# Designing a nanobody against an Lcl C-terminal domain-containing protein

A site that mixes aromatic rings, acidic side chains and exposed strand backbone poses a chemical problem: a binder must cover nonpolar surface while replacing the hydrogen bonds that polar groups make with water. Our target, an Lcl C-terminal domain-containing protein from an uncultured Sulfurovum species, presents such a site.

Target sequence: MIGMSSFINASSFSRANGVVNDSSTNLEWQDDYTDNNNMIKETTWENAIDYCETLTLDTKNDWRLPNLNELTSLVDDTKHNPSLNSLFENTNSNNYWSSTSPSDTNEDAWIVNFYYGFQDGNDKSFNSYVRCVRAGQ

Starting nanobody: QVQLQESGGGLVEAGGSLRLSCLGSGLTDSQPYEGWFRQAPGKEREFVASIDPEPFTWNYADSVKGRFTISRDNAKNTVYLQMSSLKPEDTAVYYCAGWLLRGPIVWGQGTQVTVSS

Folding the sequences together gives this model.
């Protein structure tokens, strides 16, 4: 009884070279922070933008801060603390910056909380965590 | 249009008890996550307790396990936080919250709890 298992549909993630590929969205995600003393980058929103734009990882240099929809796509509705696929080796259950700002203020940017998988607005001057993204292939 | 309103905060001596209430409106067809967070002066807002909808599960921060109990009265559309054995470090503004997975969280306005030694 093989080949029609729900397991095939449950995993679109693969990990290699400090990068997690998600074939369901055709996105690649940073999962190597050796550039930051093996700690997930935590910084202000503007510095998060700059960090991703200057990142070189897996010989690629087209990394960027994810928008809200992209970042939200990482939320694993079967988990919490963190609500993130277990293939990620660099994890914490904290707020992560998106590049998206709410339409009603330019002082905030959207975050995703990976403890419970919700979205919130956060002041751009506060610190939040960073996971850079790029288009796959 | 979800609106959340907290009540029940106040001043209490260490070892005392309080019950916070969160009256919600507008969530009819979905079963949201419902919870309590708190924020002490100069600190980040932190998780306290939640009721998860699927499966129904009650979760607590380690700092409050055994002392706080979250519950819901469906007829009153109200979530409660029963706090007992209160400590000065429980002093904070308490916020109720509701959210759907992958959606924006909704916060109440907050109610102050102050625990005196």
């Amino acid at each position: 009884m093989i080949g029609m298992s729900s397991f095939i549909n449950a995993s679109s993630f693969s990990r290699a070279n400090g990068v997690v590929n998600d074939s369901s969205t055709n996105l690649e995600w940073q999962d190597d922070y050796t550039d930051n003393n093996n700690m997930i980058k935590e910084t202000t929103w503007e510095n998060a933008i700059d960090y991703c734009e200057t990142l070189t990882l897996d010989t690629k240099n087209d990394w960027r801060l994810p928008n809200l929809n992209e970042l939200t796509s990482l939320v694993d509705d079967t988990k919490h603390n963190p609500s993130l696929n277990s293939l990620f080796e660099n994890t914490n259950s904290n707020n992560y910056w998106s590049s998206t700002s709410p339409s009603d203020t330019n002082e905030d940017a959207w975050i995703v909380n990976f403890y419970y998988g919700f979205q919130d607005g956060n002041d751009k001057s506060f610190n939040s965590y960073v996971r850079c993204v790029r288009a796959g292939q | 249009q979800v609106q959340l309103q907290e009540s029940g905060g106040g001043l209490v001596e260490a070892g005392g008890s309080l019950r916070l209430s969160c009256l919600g409106s507008g969530l009819t067809d979905s079963q949201p996550y419902e919870g309590w967070f708190r924020q002490a002066p100069g600190k980040e807002r932190e998780f306290v307790a939640s009721i998860d909808p699927e499966p129904f599960t009650w979760n607590y921060a380690d700092s409050v396990k055994g002392r706080f109990t979250i519950s819901r009265d469906n007829a009153k559309n109200t979530v409660y936080l029963q706090m007992s054995s209160l400590k000065p470090e429980d002093t904070a503004v308490y916020y109720c919250a509701g959210w759907l997975l992958r959606g924006p969280i909704v916060w109440g306005q907050g109610t102050q709890v102050t625990v005196s030694s």

All structures and binding changes here are computational predictions, unconfirmed by measurement. Residues are numbered sequentially along each chain, without an antibody scheme.

In the starting model, the binder's CDR3 loop pairs with the target backbone at G117 and Q119, while binder F47, S50 and W99 gather around target Y116. Each round modifies the parent, meaning the best design so far, and is compared with it.

## Round 1: L100T/L101I

The interaction made by the L100T/L101I variant is predicted to gain strength over the parent. In CDR3, L100 has no steady target contact, whereas T100 grazes target G117 and F118. L101 rests against target D77 and G117, and I101 retains D77. Next door, binder R102 gains a salt bridge to D77. The two β-branched residues may help position that arginine, though neither can be credited alone. Both carry forward.

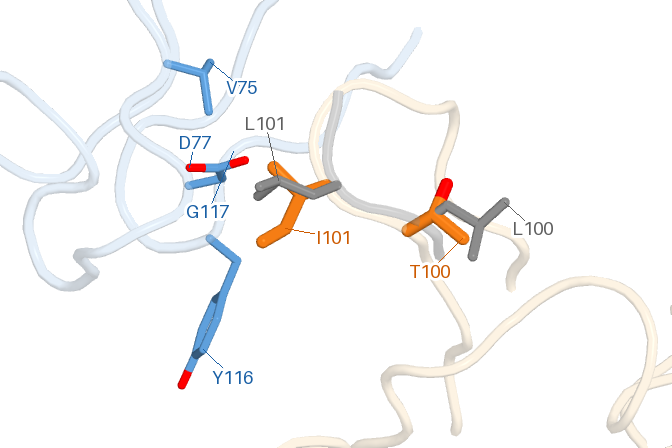
L101I and L100T beside target V75, D77, Y116 and G117, with old side chains gray, new ones orange and target residues blue. In every panel, a dashed line is a polar contact in that particular model; a bond that most other predictions lack is treated as absent in the text.

## Round 2: S50G/R102E

For S50G/R102E, the prediction is reduced binding. Glycine removes the CDR2 serine's hydrogen bond and packing with target Y116. In CDR3, E102 still lies against target T72 and V75, but loses the hydrogen bond to the V75 backbone and puts a negative charge beside D77, formerly its salt-bridge partner. Repulsion and the missing hydroxyl could both contribute. The parent stays.

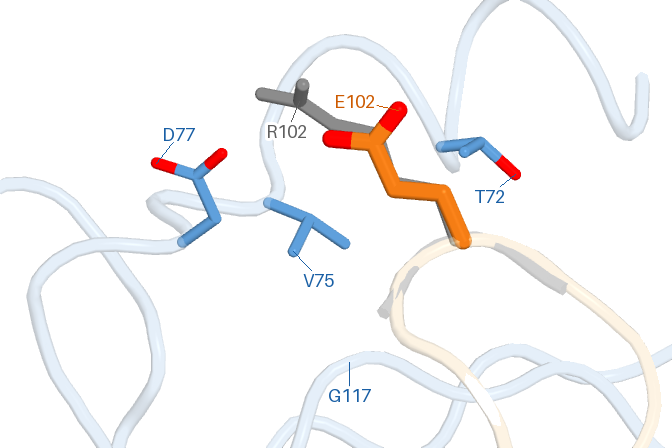
R102E with target T72, V75, D77 and G117.

## Round 3: D52Y/T100N/I105F

With D52Y/T100N/I105F applied, binding is expected to fall sharply. In the parent, CDR2 residue D52 brushes target Y116, T100 makes only light contact, and CDR3 residue I105 sits against target F118 and D120. The variant cannot be placed reliably on the target, so crowding by the new rings is only a guess. None of the substitutions is kept.

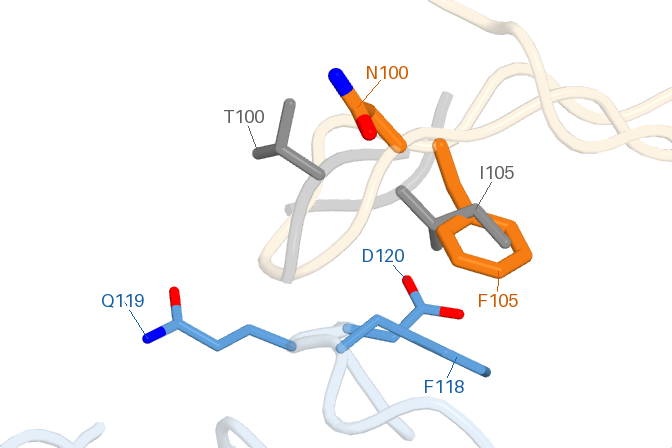
I105F and T100N near target F118, Q119 and D120.

## Round 4: I101R

The modelled interaction of the I101R variant keeps roughly the parent's strength. Arginine preserves isoleucine's contact with target D77 and adds hydrogen bonds to target S83 and the backbone of D76, K79 and Y116. Binder D52 also engages Y116. The cost of desolvating and ordering a long, charged side chain may cancel these gains. I101 stays.

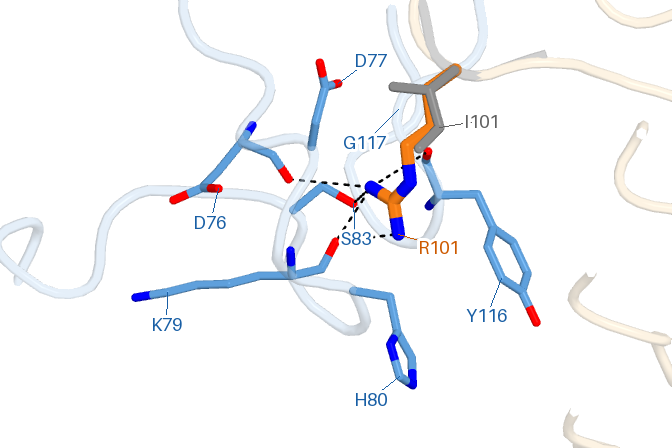
I101R among target D76, D77, K79, S83 and Y116.

## Round 5: G103L

The prediction for G103L is enhanced binding. Glycine and leucine make the same backbone hydrogen bond from CDR3 to target Q119, and the new side chain adds no steady contact. Elsewhere, framework E44 gains contact with target F126 and a hydrogen bond to the N127 backbone. Replacing a flexible glycine may restrict the loop toward its bound shape. The variant becomes the parent.

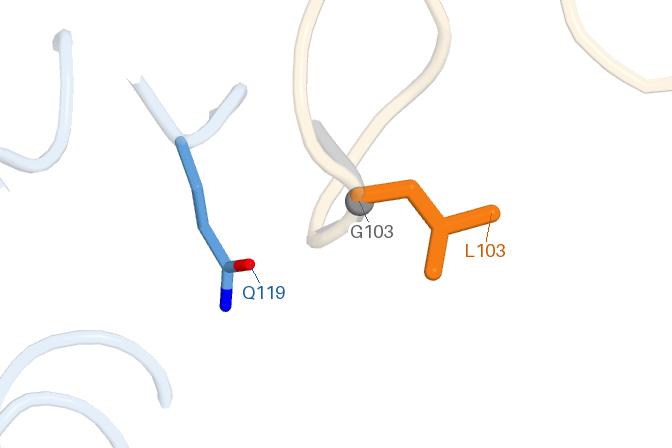
G103L beside target Q119.

## Round 6: Q31L

With Q31L applied, computed binding improves. This CDR1 position makes no lasting contact with the target as either glutamine or leucine. Binder I101 gains packing against target V75, which suggests an indirect effect, but the contacts offer no clear explanation. L31 carries forward.

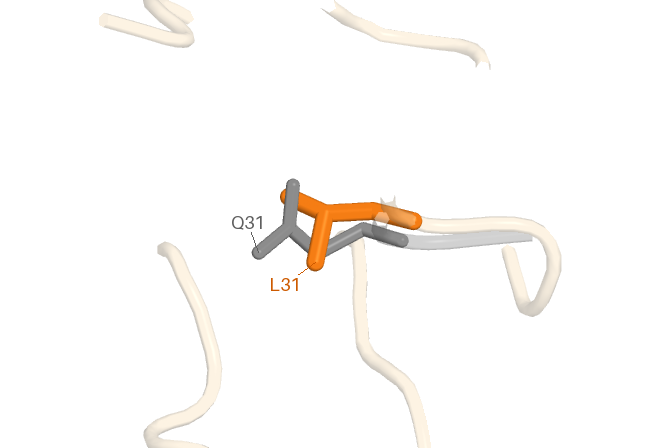
Q31L, with no target residue close enough to be drawn.

## Round 7: Y33G/W99Y/P104I

The Y33G/W99Y/P104I variant is predicted to bind far more weakly than the parent. All three original residues meet aromatic side chains on the target: Y33 in CDR1 touches Y116, while in CDR3, W99 spans Y116 and F118 and P104 rests on W110. No dependable bound arrangement emerges for the variant. Disturbing these nonpolar contacts together may be too much, and the parent stands.

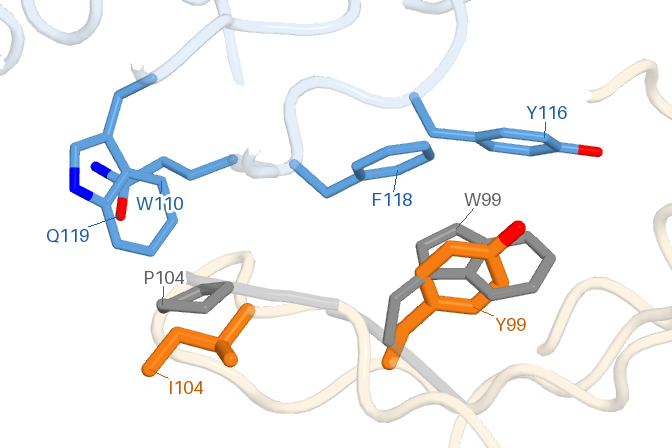
W99Y and P104I laid onto the parent's pose, with target W110, Y116, F118 and Q119.

## Round 8: W99N/L103H

For W99N/L103H, the prediction is greatly reduced binding. N99 still reaches target F118 but gives up tryptophan's contact with Y116, while H103 preserves the backbone bond to target Q119. Binder I101 and W107 also lose packing against target V75 and D120, respectively, though S50 and D52 gain contacts. A small polar amide is probably a poor cover for aromatic rings, but histidine may share the blame. Both are dropped.

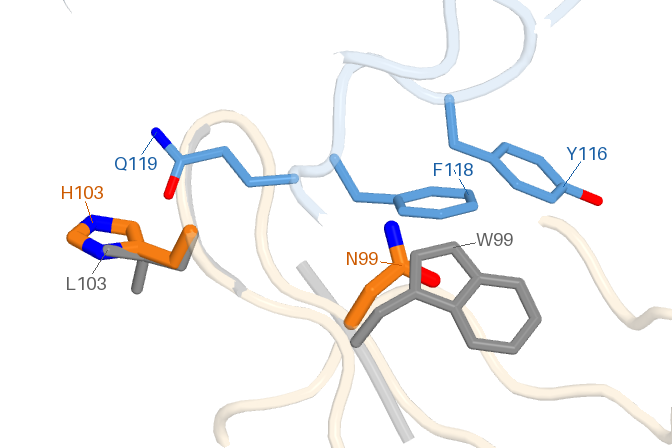
W99N and L103H with target Y116, F118 and Q119.

## Round 9: F56M

With F56M applied, binding is expected to stay about the same. Neither side chain at this CDR2 position holds a contact with the target, consistent with the exchange mattering little. The parent keeps F56.

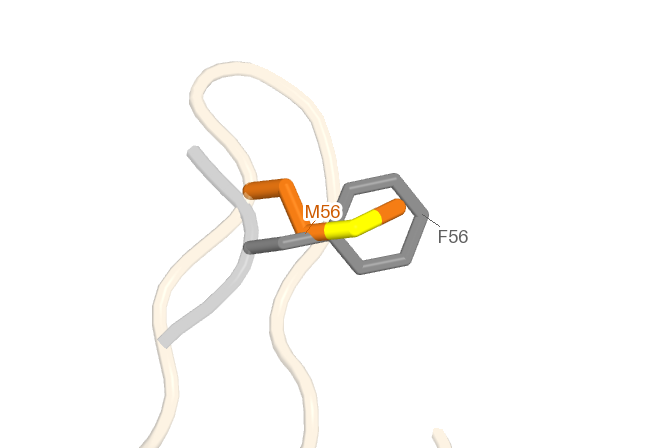
F56M, with no target residue within drawing distance.

## Round 10: S50R/I101T

The modelled interaction of the S50R/I101T variant loses considerable strength against the parent. R50 hydrogen-bonds to target Y116 as serine does, and also leans on it. T101 retains target V75 and G117, and trades packing against D77 for a hydrogen bond. These contacts look reasonable, but binder Y33 and D52 lose interactions with Y116, and E44 loses its packing with target F126. The bulky arginine may displace its neighbors, although it is not tested alone. Neither substitution is kept.

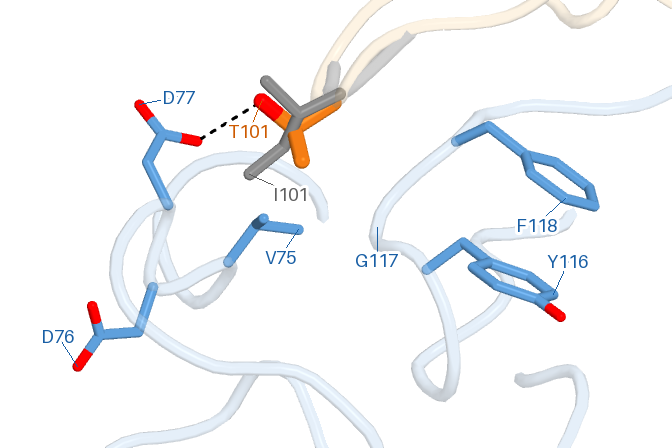
I101T near target V75, D77, Y116 and G117.

## Round 11: W99I

The prediction for W99I is essentially unchanged binding. Isoleucine contacts target Y116 and F118, as tryptophan does, so a smaller hydrophobic side chain appears sufficient. Binder S50 and D52 gain interactions with target Y116 and H80, respectively, while I101 leaves V75 and the R102 salt bridge disappears. With no net gain, W99 stays.

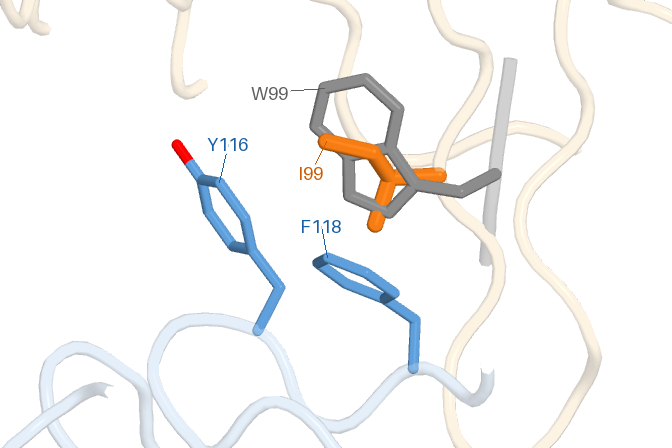
W99I facing target Y116 and F118.

## Round 12: Y33A/W58K/W99I

With Y33A/W58K/W99I applied, predicted binding is enhanced. A33 still touches target Y116 despite losing the ring, and I99 keeps Y116 but not F118. CDR2 position 58 has no steady target contact before or after, yet its neighbor N59 gains a hydrogen bond to target Y115. Since W99I alone is neutral, the gain seems to need at least one of the other substitutions. Less bulk around Y116 may let CDR2 settle closer. All three carry forward.

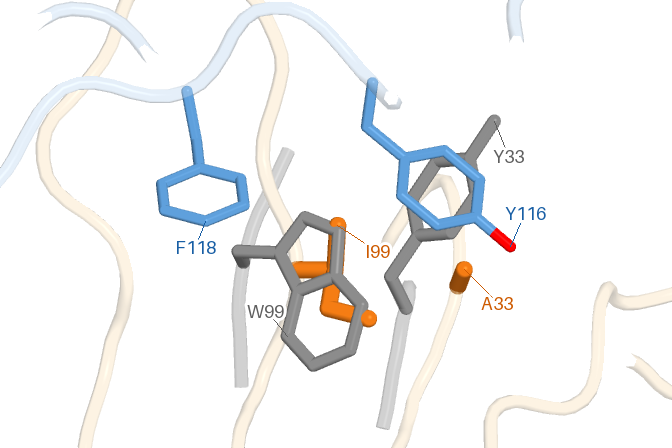
W99I and Y33A with target Y116 and F118.

## Round 13: D52T/N59R/R102E

The computed interaction of the D52T/N59R/R102E variant is far weaker than the parent's. In the parent, D52 hydrogen-bonds to target Y116, N59 to Y115 and Y116, and R102 pairs with target D77. The variant has no trustworthy docked structure. Charge reversal beside D77 plausibly hurts, as suggested in round 2, and disrupting the tyrosine hydrogen bonds may add to the cost. The parent stays.

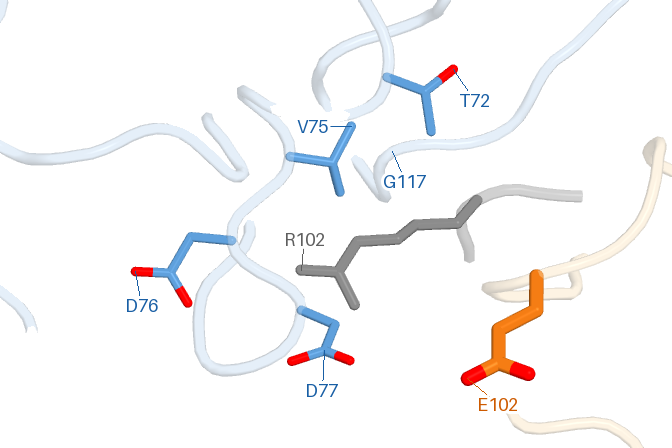
R102E alongside target T72, V75, D76, D77 and G117.

## Round 14: I105M

For I105M, the prediction is reduced binding. Methionine keeps isoleucine's contacts with target F118 and D120 and its backbone bond to Q119, and binder R102 even gains a bond to Q119. The contacts therefore do not explain the loss. Isoleucine's β-branching may suit this strand-like stretch better than a flexible, unbranched chain. I105 is retained.

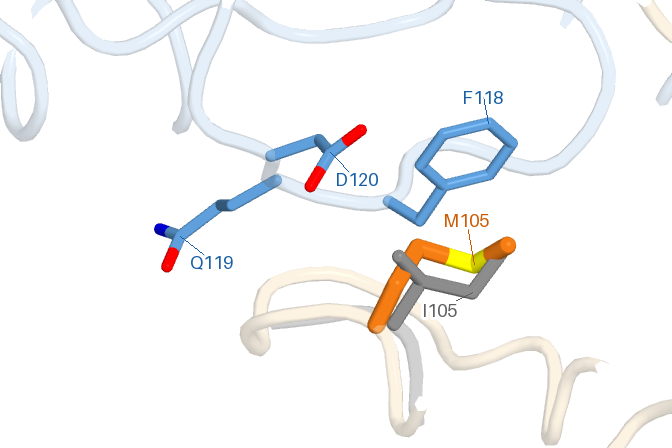
I105M against target F118, Q119 and D120.

## Round 15: I99S/P104S/I105M

With I99S/P104S/I105M applied, binding is expected to drop steeply. The serines replace nonpolar residues that cover target Y116 and W110, and the variant's placement is too uncertain to assign new contacts. The loss exceeds that of I105M alone, which points to one or both serines. The variant is set aside.

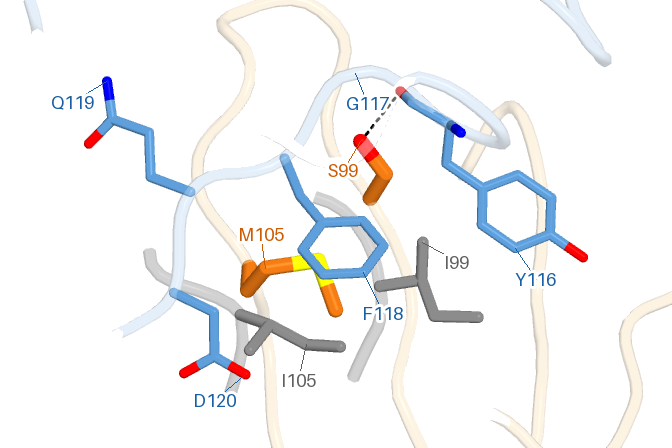
I105M and I99S with target Y116, F118, Q119 and D120.

## Round 16: I99T

The interaction made by the I99T variant is predicted to lose much of the parent's strength. Threonine keeps the contact with target Y116 and adds F118, while binder I101 and R102 also gain contacts, so lost contacts cannot account for the result. Threonine is β-branched like isoleucine but smaller and polar, and burying its hydroxyl against aromatic rings may be costly. I99 stays.

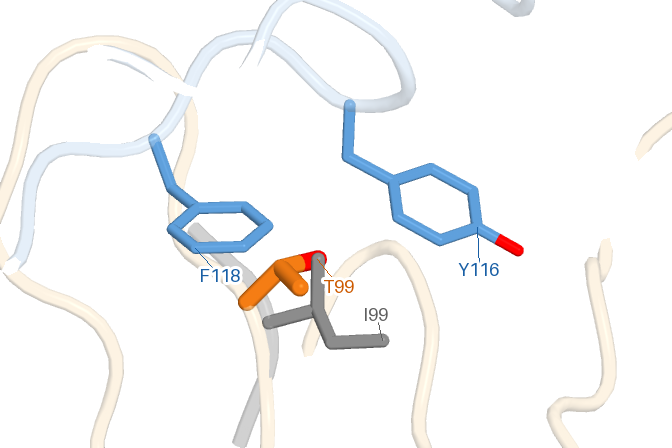
I99T beside target Y116 and F118.

## Round 17: I101S/I105M

The prediction for I101S/I105M is reduced binding. S101 exchanges packing against target D77 for a hydrogen bond to the Y116 backbone, M105 keeps target F118 but loses D120, and binder R102 loses its salt bridge. Because I105M is already unfavorable alone, the serine's share is uncertain. Neither is adopted.

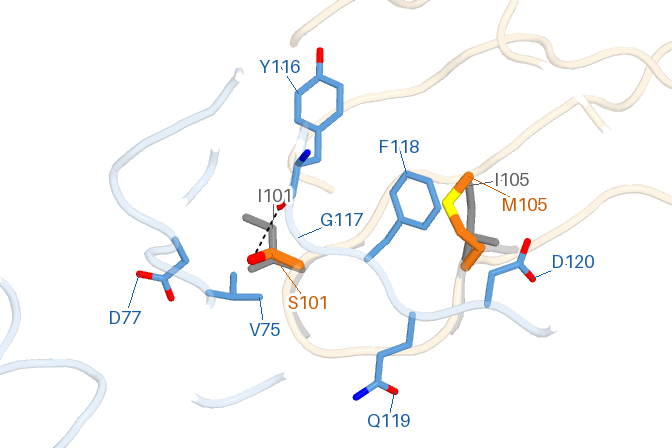
I101S and I105M with target D77, Y116, F118 and D120.

## Round 18: I105R

With I105R applied, modelled binding is greatly reduced. Arginine retains contact with target F118 and the backbone bond to Q119, but loses packing against D120 and forms no salt bridge with it. Binder A33, S50 and N59 lose interactions with target Y116 or Y115, while D52 and P53 gain some, suggesting that the binder shifts to accommodate the arginine. The parent is unchanged.

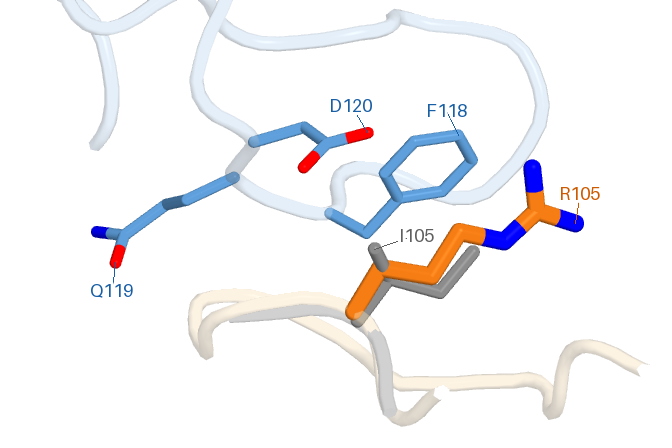
I105R near target F118, Q119 and D120.

## The resulting design

The best design comes from round 12 and carries Q31L/Y33A/W58K/W99I/L100T/L101I/G103L. It is predicted to bind far better than the starting nanobody, and its interface is modelled with confidence.

Final sequence: QVQLQESGGGLVEAGGSLRLSCLGSGLTDSLPAEGWFRQAPGKEREFVASIDPEPFTKNYADSVKGRFTISRDNAKNTVYLQMSSLKPEDTAVYYCAGITIRLPIVWGQGTQVTVSS

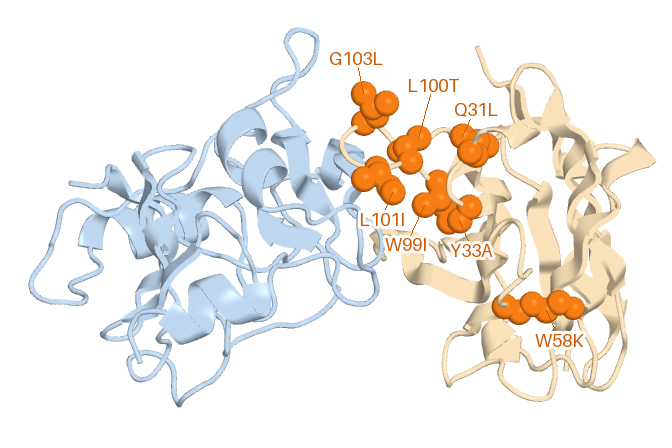
The whole final complex, with the target pale blue, the binder pale orange and side chains that differ from the start as orange spheres.

## What this target wants from a binder

The predictions favor a CDR3 whose backbone, at positions 102, 103 and 105, pairs with target G117 and Q119. Along it, they favor arginine at 102 opposite target D77, leucine over glycine at 103, and isoleucine at 105 against F118 and D120. Binder P104 covers target W110, though its contribution is never isolated, and framework E44 and W107 meet target F126 and D120.

Around target Y115 and Y116, the favored design combines a hydrophobic residue at binder position 99, where isoleucine matches tryptophan, with a small A33 and compact hydrogen-bonding residues at 50, 52 and 59. Position 101 accepts isoleucine or arginine.

The predictions argue most directly against threonine at 99 and methionine or arginine at 105. Combined substitutions also caution against other small polar residues at 99, a negative charge at 102 and a bulky arginine at 50.